# Side-chain swaps in a minibinder against Pcc1

The target was the transcription factor Pcc1 from Candidatus Woesearchaeota archaeon.

Target sequence: MNYELDLKVFGDSKKLFECFQPEILKGDRAAVDLKQKDKYLLLKIKAKDSIALRAMMNSISKLLTVYEKIGKIS

Starting binder sequence: MLDLEEFLKDKVIKKLHKEAIDKFGDVFEGLSSEELKERAKDILKNLSISELKFIGRTFYLKHGGKVKSPEEFEELFAIGLFGFVFEVIKDQ

Here is the predicted structure of the unmutated complex.
């Protein structure tokens, strides 16, 4: 089965794009494409099966947690 | 000005990660609880190379994104890394 998901991350879309662009790469069974919008970063996720989808979503979620924590450092 | 991405290569990040683990005791000496110190050390040791690079990039972009010297990068990377670990512990 094929899966497709759009995730909107509201915030400073330029900084979000610069942070995520080097980390999110196409793999054999999943890929993420980044679109910088005015008010959010759009992550367009595609996966060939549910295992690949789960792995990609786990990776993205971990990076978002890092981004949030770094934002709290004074 | 140096390119930030040259400092985020695997070899550099792996070296800095090991150095941060070695410095852990001195940095986290101020924590009042041995349980907190052990949790902080565990968090630091279990970060993947991908997470370490993302931490470094995100922290540096927060501070303007240009590296002035290798020494500046190493210092600010350590600040960002330990700052991240402190924020994780604070939320637990």
């Amino acid at each position: 089965m094929n899966y497709e998901l759009d995730l909107k991350v509201f915030g400073d879309s330029k900084k979000l794009f610069e942070c995520f662009q080097p980390e999110i790469l196409k793999g054999d069974r999943a890929a993420v494409d980044l679109k910088q919008k005015d008010k959010y970063l759009l992550l367009k996720i595609k996966a060939k099966d549910s295992i690949a989808l789960r792995a990609m979503m786990n990776s993205i979620s971990k990076l978002l947690t890092v981004y949030e924590k770094i934002g709290k450092i004074s | 000005m140096l390119d930030l991405e040259e400092f985020l290569k695997d070899k550099v990040i792996k070296k800095l990660h090991k150095e941060a683990i070695d410095k852990f005791g001195d940095v986290f000496e101020g924590l009042s609880s041995e349980e907190l110190k052990e949790r902080a050390k565990d968090i630091l040791k279990n970060l993947s190379i991908s997470e370490l690079k993302f931490i470094g990039r995100t922290f540096y972009l927060k501070h303007g994104g240009k590296v002035k010297s290798p020494e500046e990068f190493e210092e600010l990377f350590a600040i960002g890394l330990f700052g991240f670990v402190f924020e994780v512990i604070k939320d637990q």

All structures and outcomes here are computed predictions, untested by experiment.

1. The first mutant, F84E, put an acid in place of a phenylalanine on the binder's helix 6 that rested against target V66, K69 and I70. Its predicted effect on binding was unfavorable, and the starting design stayed. The mutant could not be placed on the target with confidence, so its contacts were unknown. Glutamate might seem a good partner for K69, but it probably paid too much to shed water beside the greasy valine and isoleucine.

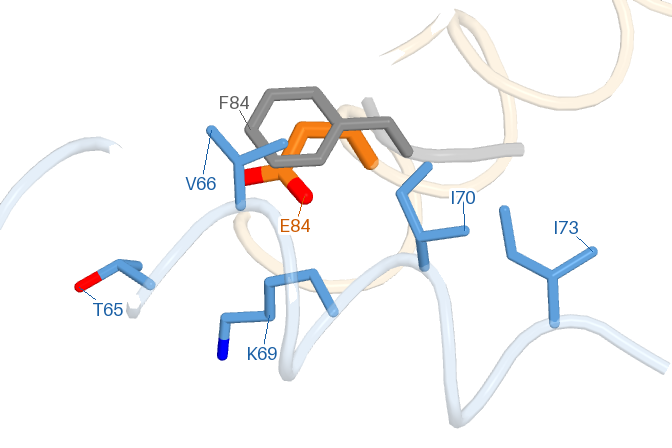
F84E laid onto the earlier design's pose near target V66, K69 and I70, with the old side chain gray, the new one orange and target residues blue. Each close-up shows one of several predicted models, with close polar atoms joined by dashes; only those that persist from model to model count as bonds in the text.

2. L61F enlarged a leucine on the binder's helix 5 that touched target E18 and C19. The mutant's predicted affinity was about the same as that of the starting design, and the swap was not kept. Phenylalanine met the same target residues as leucine, suggesting that there was room for a ring but nothing more for it to gain.

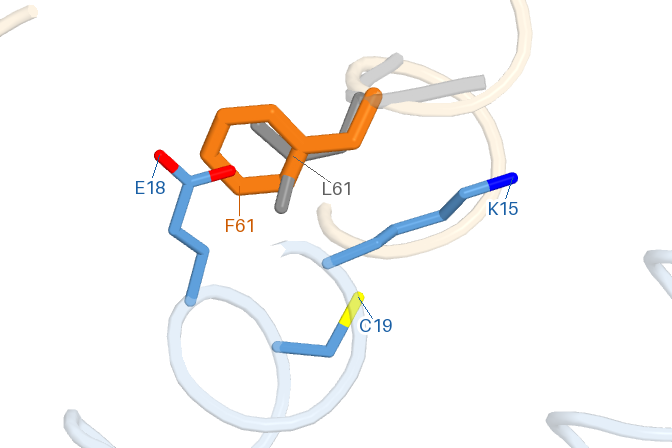
L61F beside target K15, E18 and C19.

3. F84A cut the binder's ring that lay against target V66, K69 and I70 down to a methyl group. Carrying it, the binder was expected to bind worse than the best design so far. No reliable bound arrangement emerged. Since alanine brings no charge, the simplest reading of this mutant together with F84E was that the patch needed the nonpolar surface of the ring.

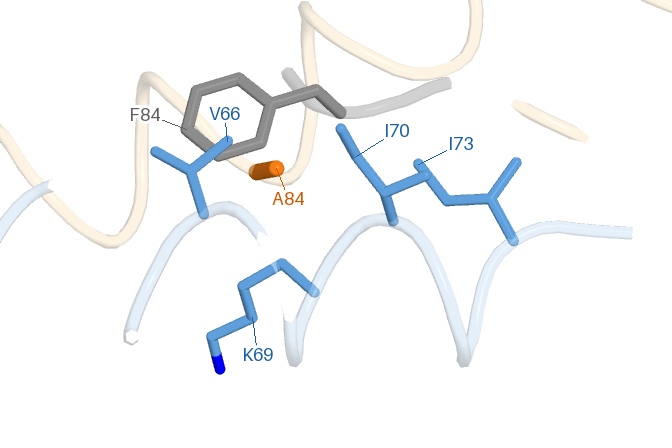
F84A with target V66, K69, I70 and I73.

4. F54S placed a small polar residue on binder helix 5, where phenylalanine had nestled among target C19, F20, E23, L63, V66 and Y67. The interface was predicted to weaken, and the swap was dropped. How this mutant would sit on the target was uncertain. Serine probably left a largely hydrophobic pocket unfilled, offering a hydroxyl where nonpolar bulk was needed.

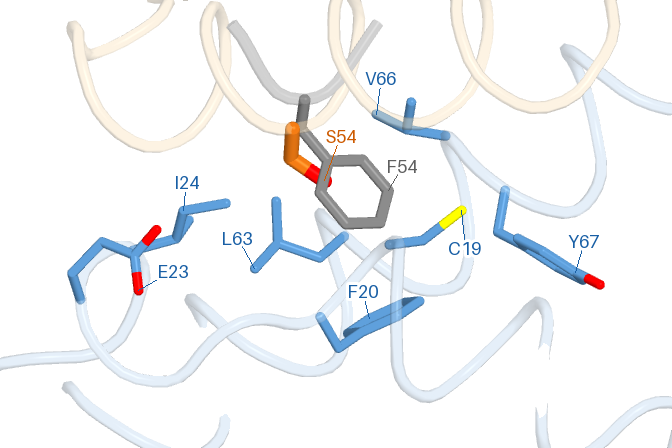
F54S among target C19, F20, E23, L63, V66 and Y67.

5. V88I added a carbon to a valine on binder helix 6 that leaned on target K69. The computed effect on binding was neutral, so valine stayed. Isoleucine still touched K69, while binder F84 lost contact with target I70. Both side chains are branched and nonpolar, and the extra carbon found no new partner, which may be why it mattered so little.

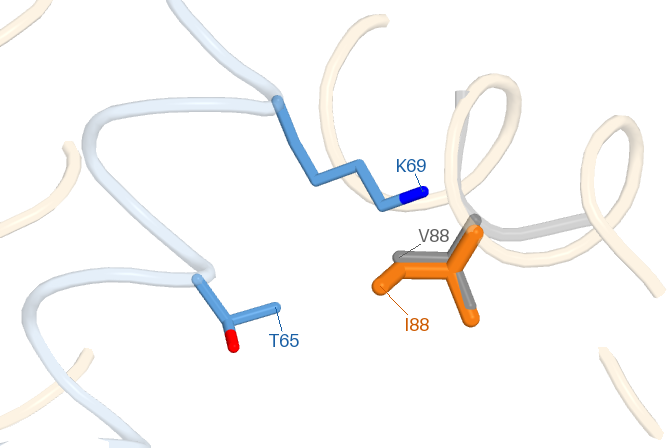
V88I near target T65 and K69.

6. D91Y replaced an aspartate on binder helix 6 that formed salt bridges with target K69 and K72. Predicted affinity decreased, and the swap was set aside. There was no trustworthy complex to inspect, but a neutral tyrosine cannot pair with lysines as a carboxylate does. Lost charge attraction was a likely cause, though the ring's bulk could also have contributed.

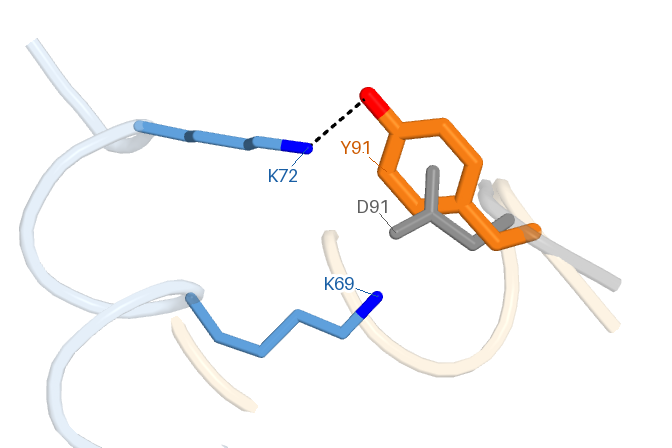
D91Y with target K69 and K72.

7. F54M exchanged the binder's ring among target C19, F20, E23, L63, V66 and Y67 for a flexible, sulfur-containing chain. With this swap, the binder was predicted to bind far better, and it became the best design so far. Methionine kept those contacts except for Y67. Elsewhere, binder E51 reached target V66, binder K53 met target E23, and binder K62 hydrogen-bonded to the backbone of target I70, although binder F84 slipped off I70. Unlike serine, methionine retained hydrophobic bulk, and it may have fitted the pocket more easily than a rigid ring, letting the rest of helix 5 settle against the target.

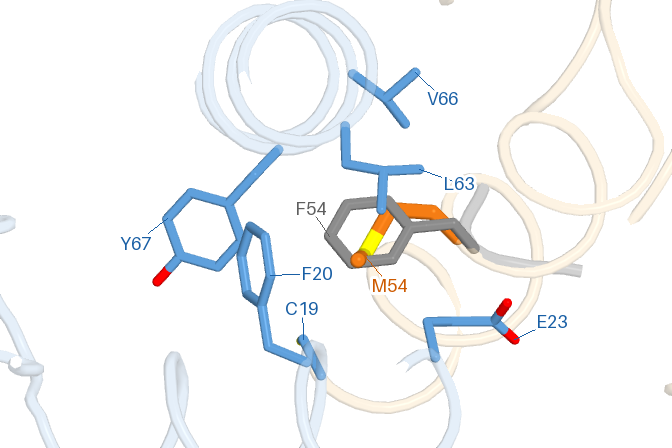
F54M among target C19, F20, E23, L63, V66 and Y67.

8. T58A trimmed a threonine one turn further along binder helix 5, which touched target C19, Y67 and I70. The modelled interface became stronger, making F54M+T58A the best design so far. Alanine itself touched only I70, but its neighbors gained: binder S50 hydrogen-bonded to target E23, binder M54 reached target Y67, and binder I55 met target I70. The bond from binder K62 to the I70 backbone was lost. A smaller side chain plausibly let the surfaces fit more closely, and alanine also favors a helix more than threonine does.

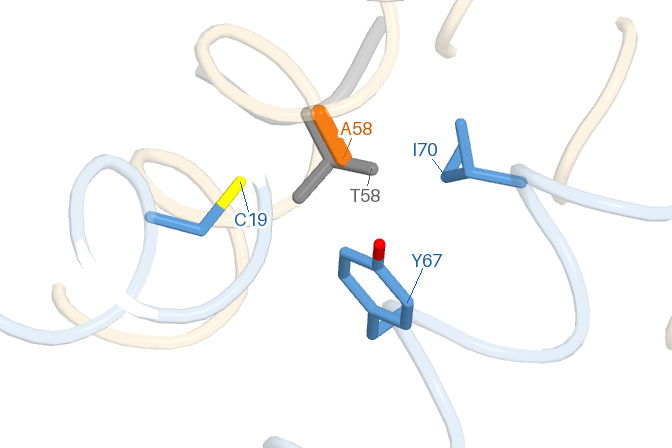
T58A beside target C19, Y67 and I70.

9. R57Y replaced an arginine on binder helix 5 that lay against target C19 and P22 and formed a salt bridge with target E23. The prediction for binding was unfavorable, so arginine stayed. Tyrosine kept C19 and picked up target E18, giving up P22 and the salt bridge. Those losses need not have been the cause, as a broad, stiff ring may simply have fitted poorly beside the target's loop.

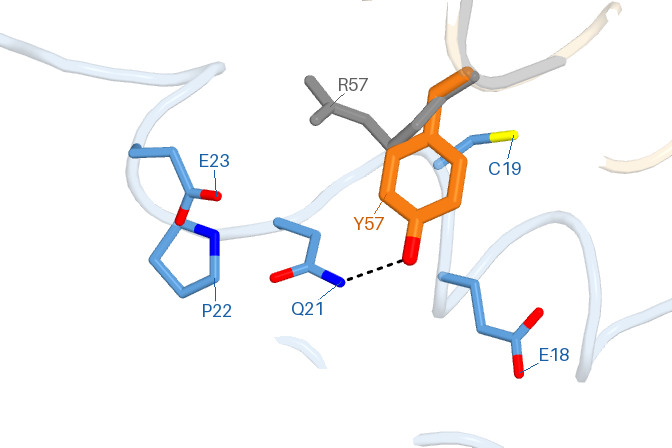
R57Y near target E18, C19, P22 and E23.

10. I55P put proline into binder helix 5, at an isoleucine that covered target V66 and I70. The mutant's computed affinity fell sharply, and it was discarded. Its position on the target could not be established. Proline lacks the backbone hydrogen that a helix uses for bonding, so it probably distorted this stretch of the binder as well as removing a hydrophobic contact.

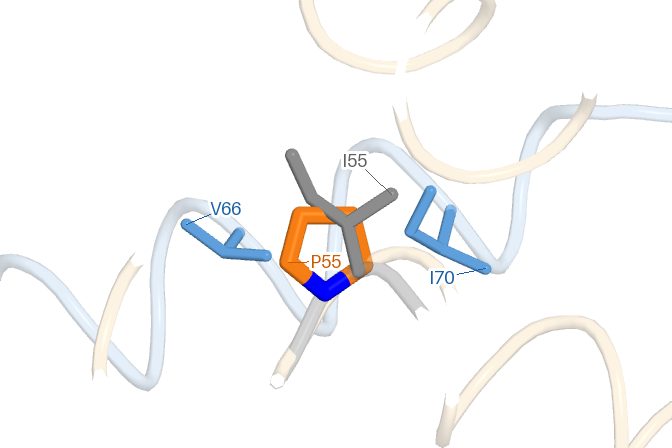
I55P with target V66 and I70.

11. A58H introduced a polar ring where the binder's alanine touched only target I70. Carrying histidine, the binder was predicted to bind far worse than the best design so far. The ring reached target C19, Y67 and I70, but binder R57 lost target P22, binder L61 lost target K15, and binder K62 lost its hydrogen bond to the backbone of target G71. Histidine seemed to act as a wedge, gaining contacts at its neighbors' expense. From alanine to threonine to histidine, the predictions worsened as this side chain grew.

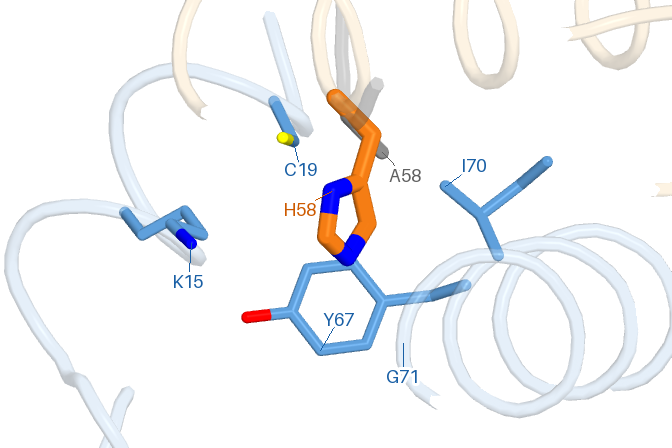
A58H among target K15, C19, Y67, I70 and G71.

12. L61R put a positive charge in place of the binder's leucine, which by now rested on target K15. The predicted interface became neither stronger nor weaker, and leucine was retained. Arginine lay against target E18 instead and formed a salt bridge with it. Such a pair may gain little where water competes for both charges. Together with L61F, this pointed to a tolerant position.

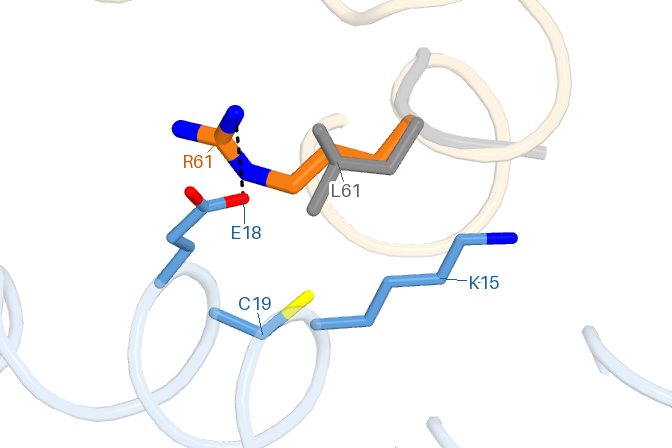
L61R beside target K15, E18 and C19.

13. E51Q removed the charge from a glutamate on binder helix 5 that lay along target K62 and V66. The predicted effect on binding was neutral, and the swap was not carried forward. Glutamine held the same contacts, though binder S50 lost its hydrogen bond to target E23. Because the two side chains are nearly the same shape, reach appeared to matter more here than charge.

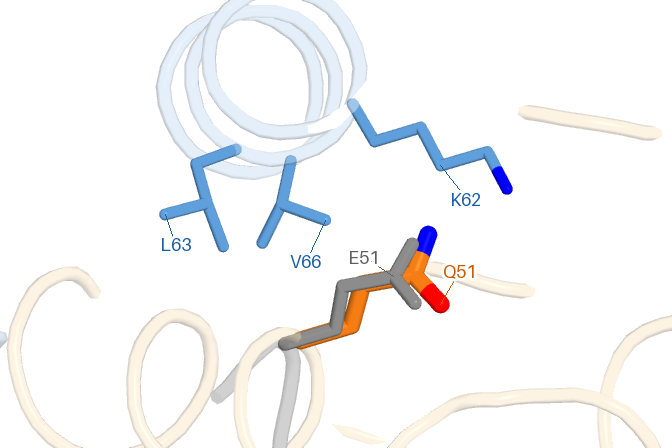
E51Q near target K62, L63 and V66.

14. I55K swapped the binder's isoleucine over target V66 and I70 for a long, positively charged side chain. Predicted affinity dropped steeply, so isoleucine stayed. No dependable picture of the complex came out. Lysine is comfortable in helices, so the likelier problem was a charge pressed onto nonpolar surface. Like proline, it also took away isoleucine's fit against that patch.

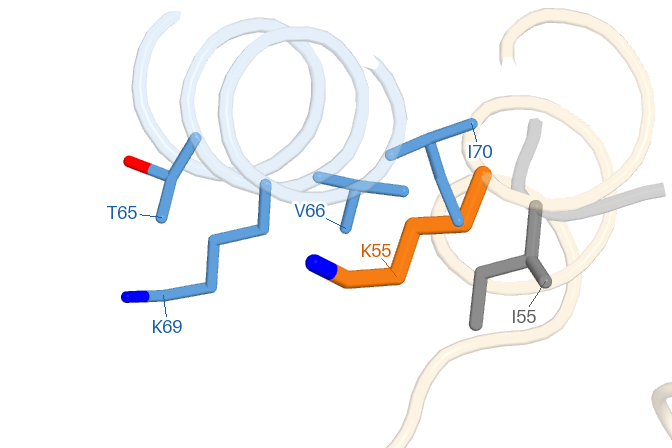
I55K laid onto the earlier design's pose, with target T65, V66, K69 and I70.

15. E51N replaced the binder's glutamate along target K62 and V66 with a shorter, neutral residue. This mutant was expected to bind worse than the best design so far and was left behind. Asparagine kept target K62 but no longer reached V66. Binder N46 gained a backbone hydrogen bond to target K62, while binder R57 lost its salt bridge to target E23. Since the equally uncharged glutamine had been tolerated, the shorter reach was the more likely cause.

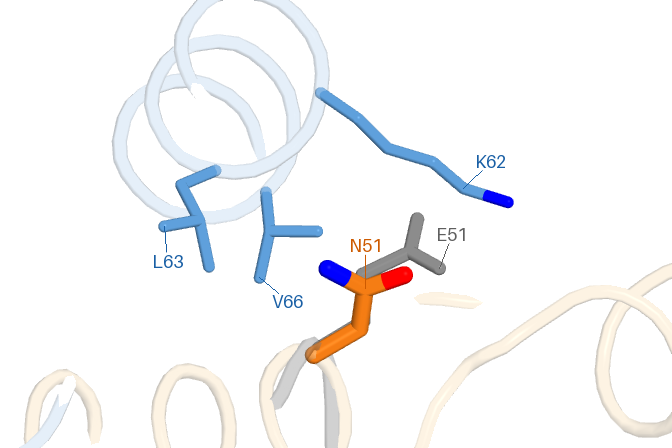
E51N near target K62, L63 and V66.

16. R57L put a nonpolar residue where the binder's arginine touched target C19 and P22 and paired with target E23. The modelled interface stayed about as strong, and the swap was not adopted. Leucine touched only C19, so the salt bridge and the P22 contact were apparently dispensable. That made tyrosine's shape a better suspect in R57Y, although the contacts alone did not explain the difference.

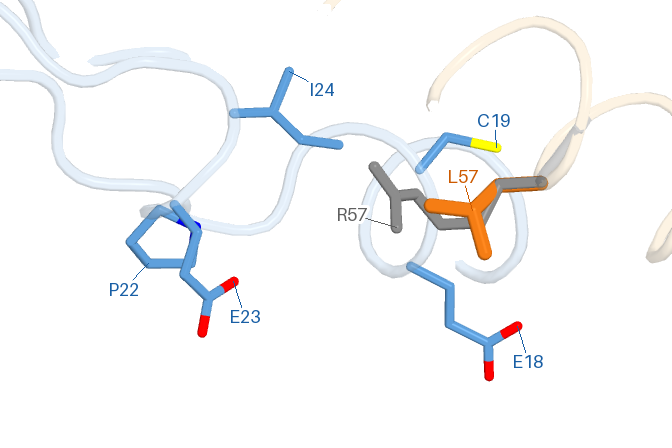
R57L near target E18, C19, P22 and E23.

17. K23T shortened a lysine on binder helix 2 that hydrogen-bonded to the backbone of target S74. The computed effect on binding was unfavorable, and lysine stayed. Threonine made no consistent contact with the target. It can form hydrogen bonds, but it was probably too short to span the gap to the end of the target chain.

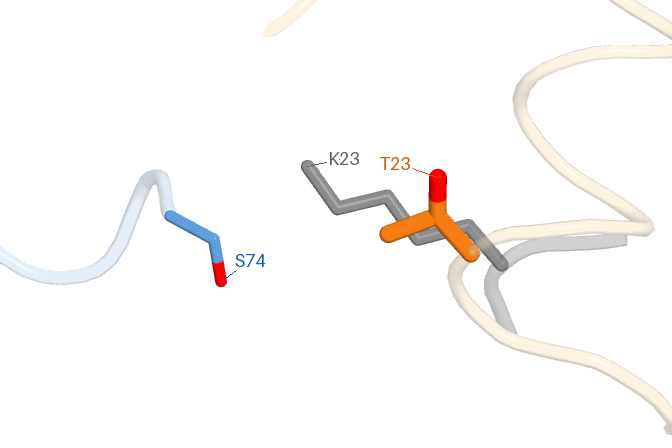
K23T with target S74.

18. F84I replaced the binder's ring against target V66, K69 and I70 with a smaller, branched hydrophobic side chain. The mutant's predicted affinity decreased greatly, and phenylalanine was retained. Isoleucine kept K69 and I70 but missed V66. Binder I55 also lost target I70, and binder D91 lost its salt bridge to target K72. Taken with glutamate and alanine, this suggested that the position needed the ring's size and shape as well as its nonpolar character.

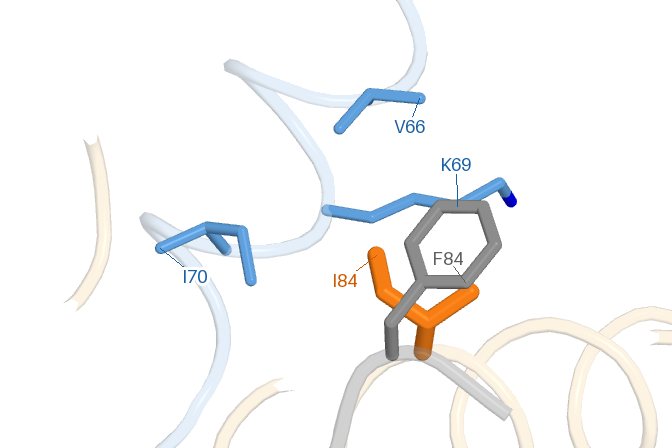
F84I beside target V66, K69 and I70.

The best design overall was F54M+T58A. It had a confidently modelled interface and was predicted to bind far better than the starting binder.

Final binder sequence: MLDLEEFLKDKVIKKLHKEAIDKFGDVFEGLSSEELKERAKDILKNLSISELKMIGRAFYLKHGGKVKSPEEFEELFAIGLFGFVFEVIKDQ

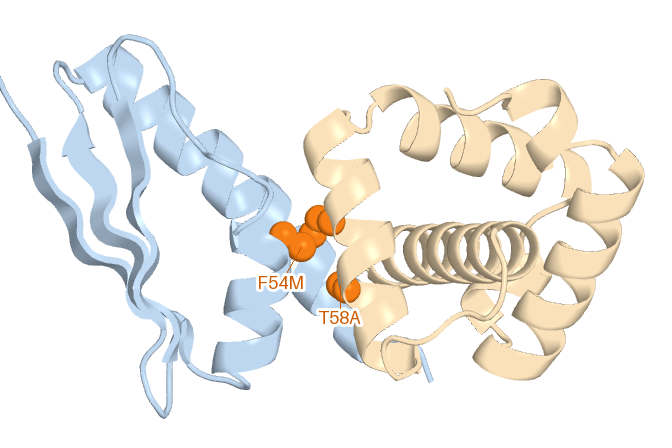
The whole final complex, with the target pale blue, the binder pale orange and the side chains changed by F54M+T58A as orange spheres.

For this target, the predictions favored a close hydrophobic fit from binder helices 5 and 6 over the surface around target V66 and I70. On the binder, that meant a flexible methionine at 54, isoleucine at 55, a small alanine at 58 and the full phenylalanine ring at 84. Around that core, they favored an acid at binder position 91 facing target K69 and K72, a long lysine at 23 to reach the target's backbone, and a side chain the length of glutamate or glutamine at 51.

Binder positions 61 and 88 tolerated the swaps tried, and 57 accepted leucine but not tyrosine. Adding a salt bridge at 61 brought no predicted gain. The changes to avoid, by these predictions, were proline or lysine at 55, bulk at 58, a small polar residue at 54 and smaller or charged replacements for the ring at 84.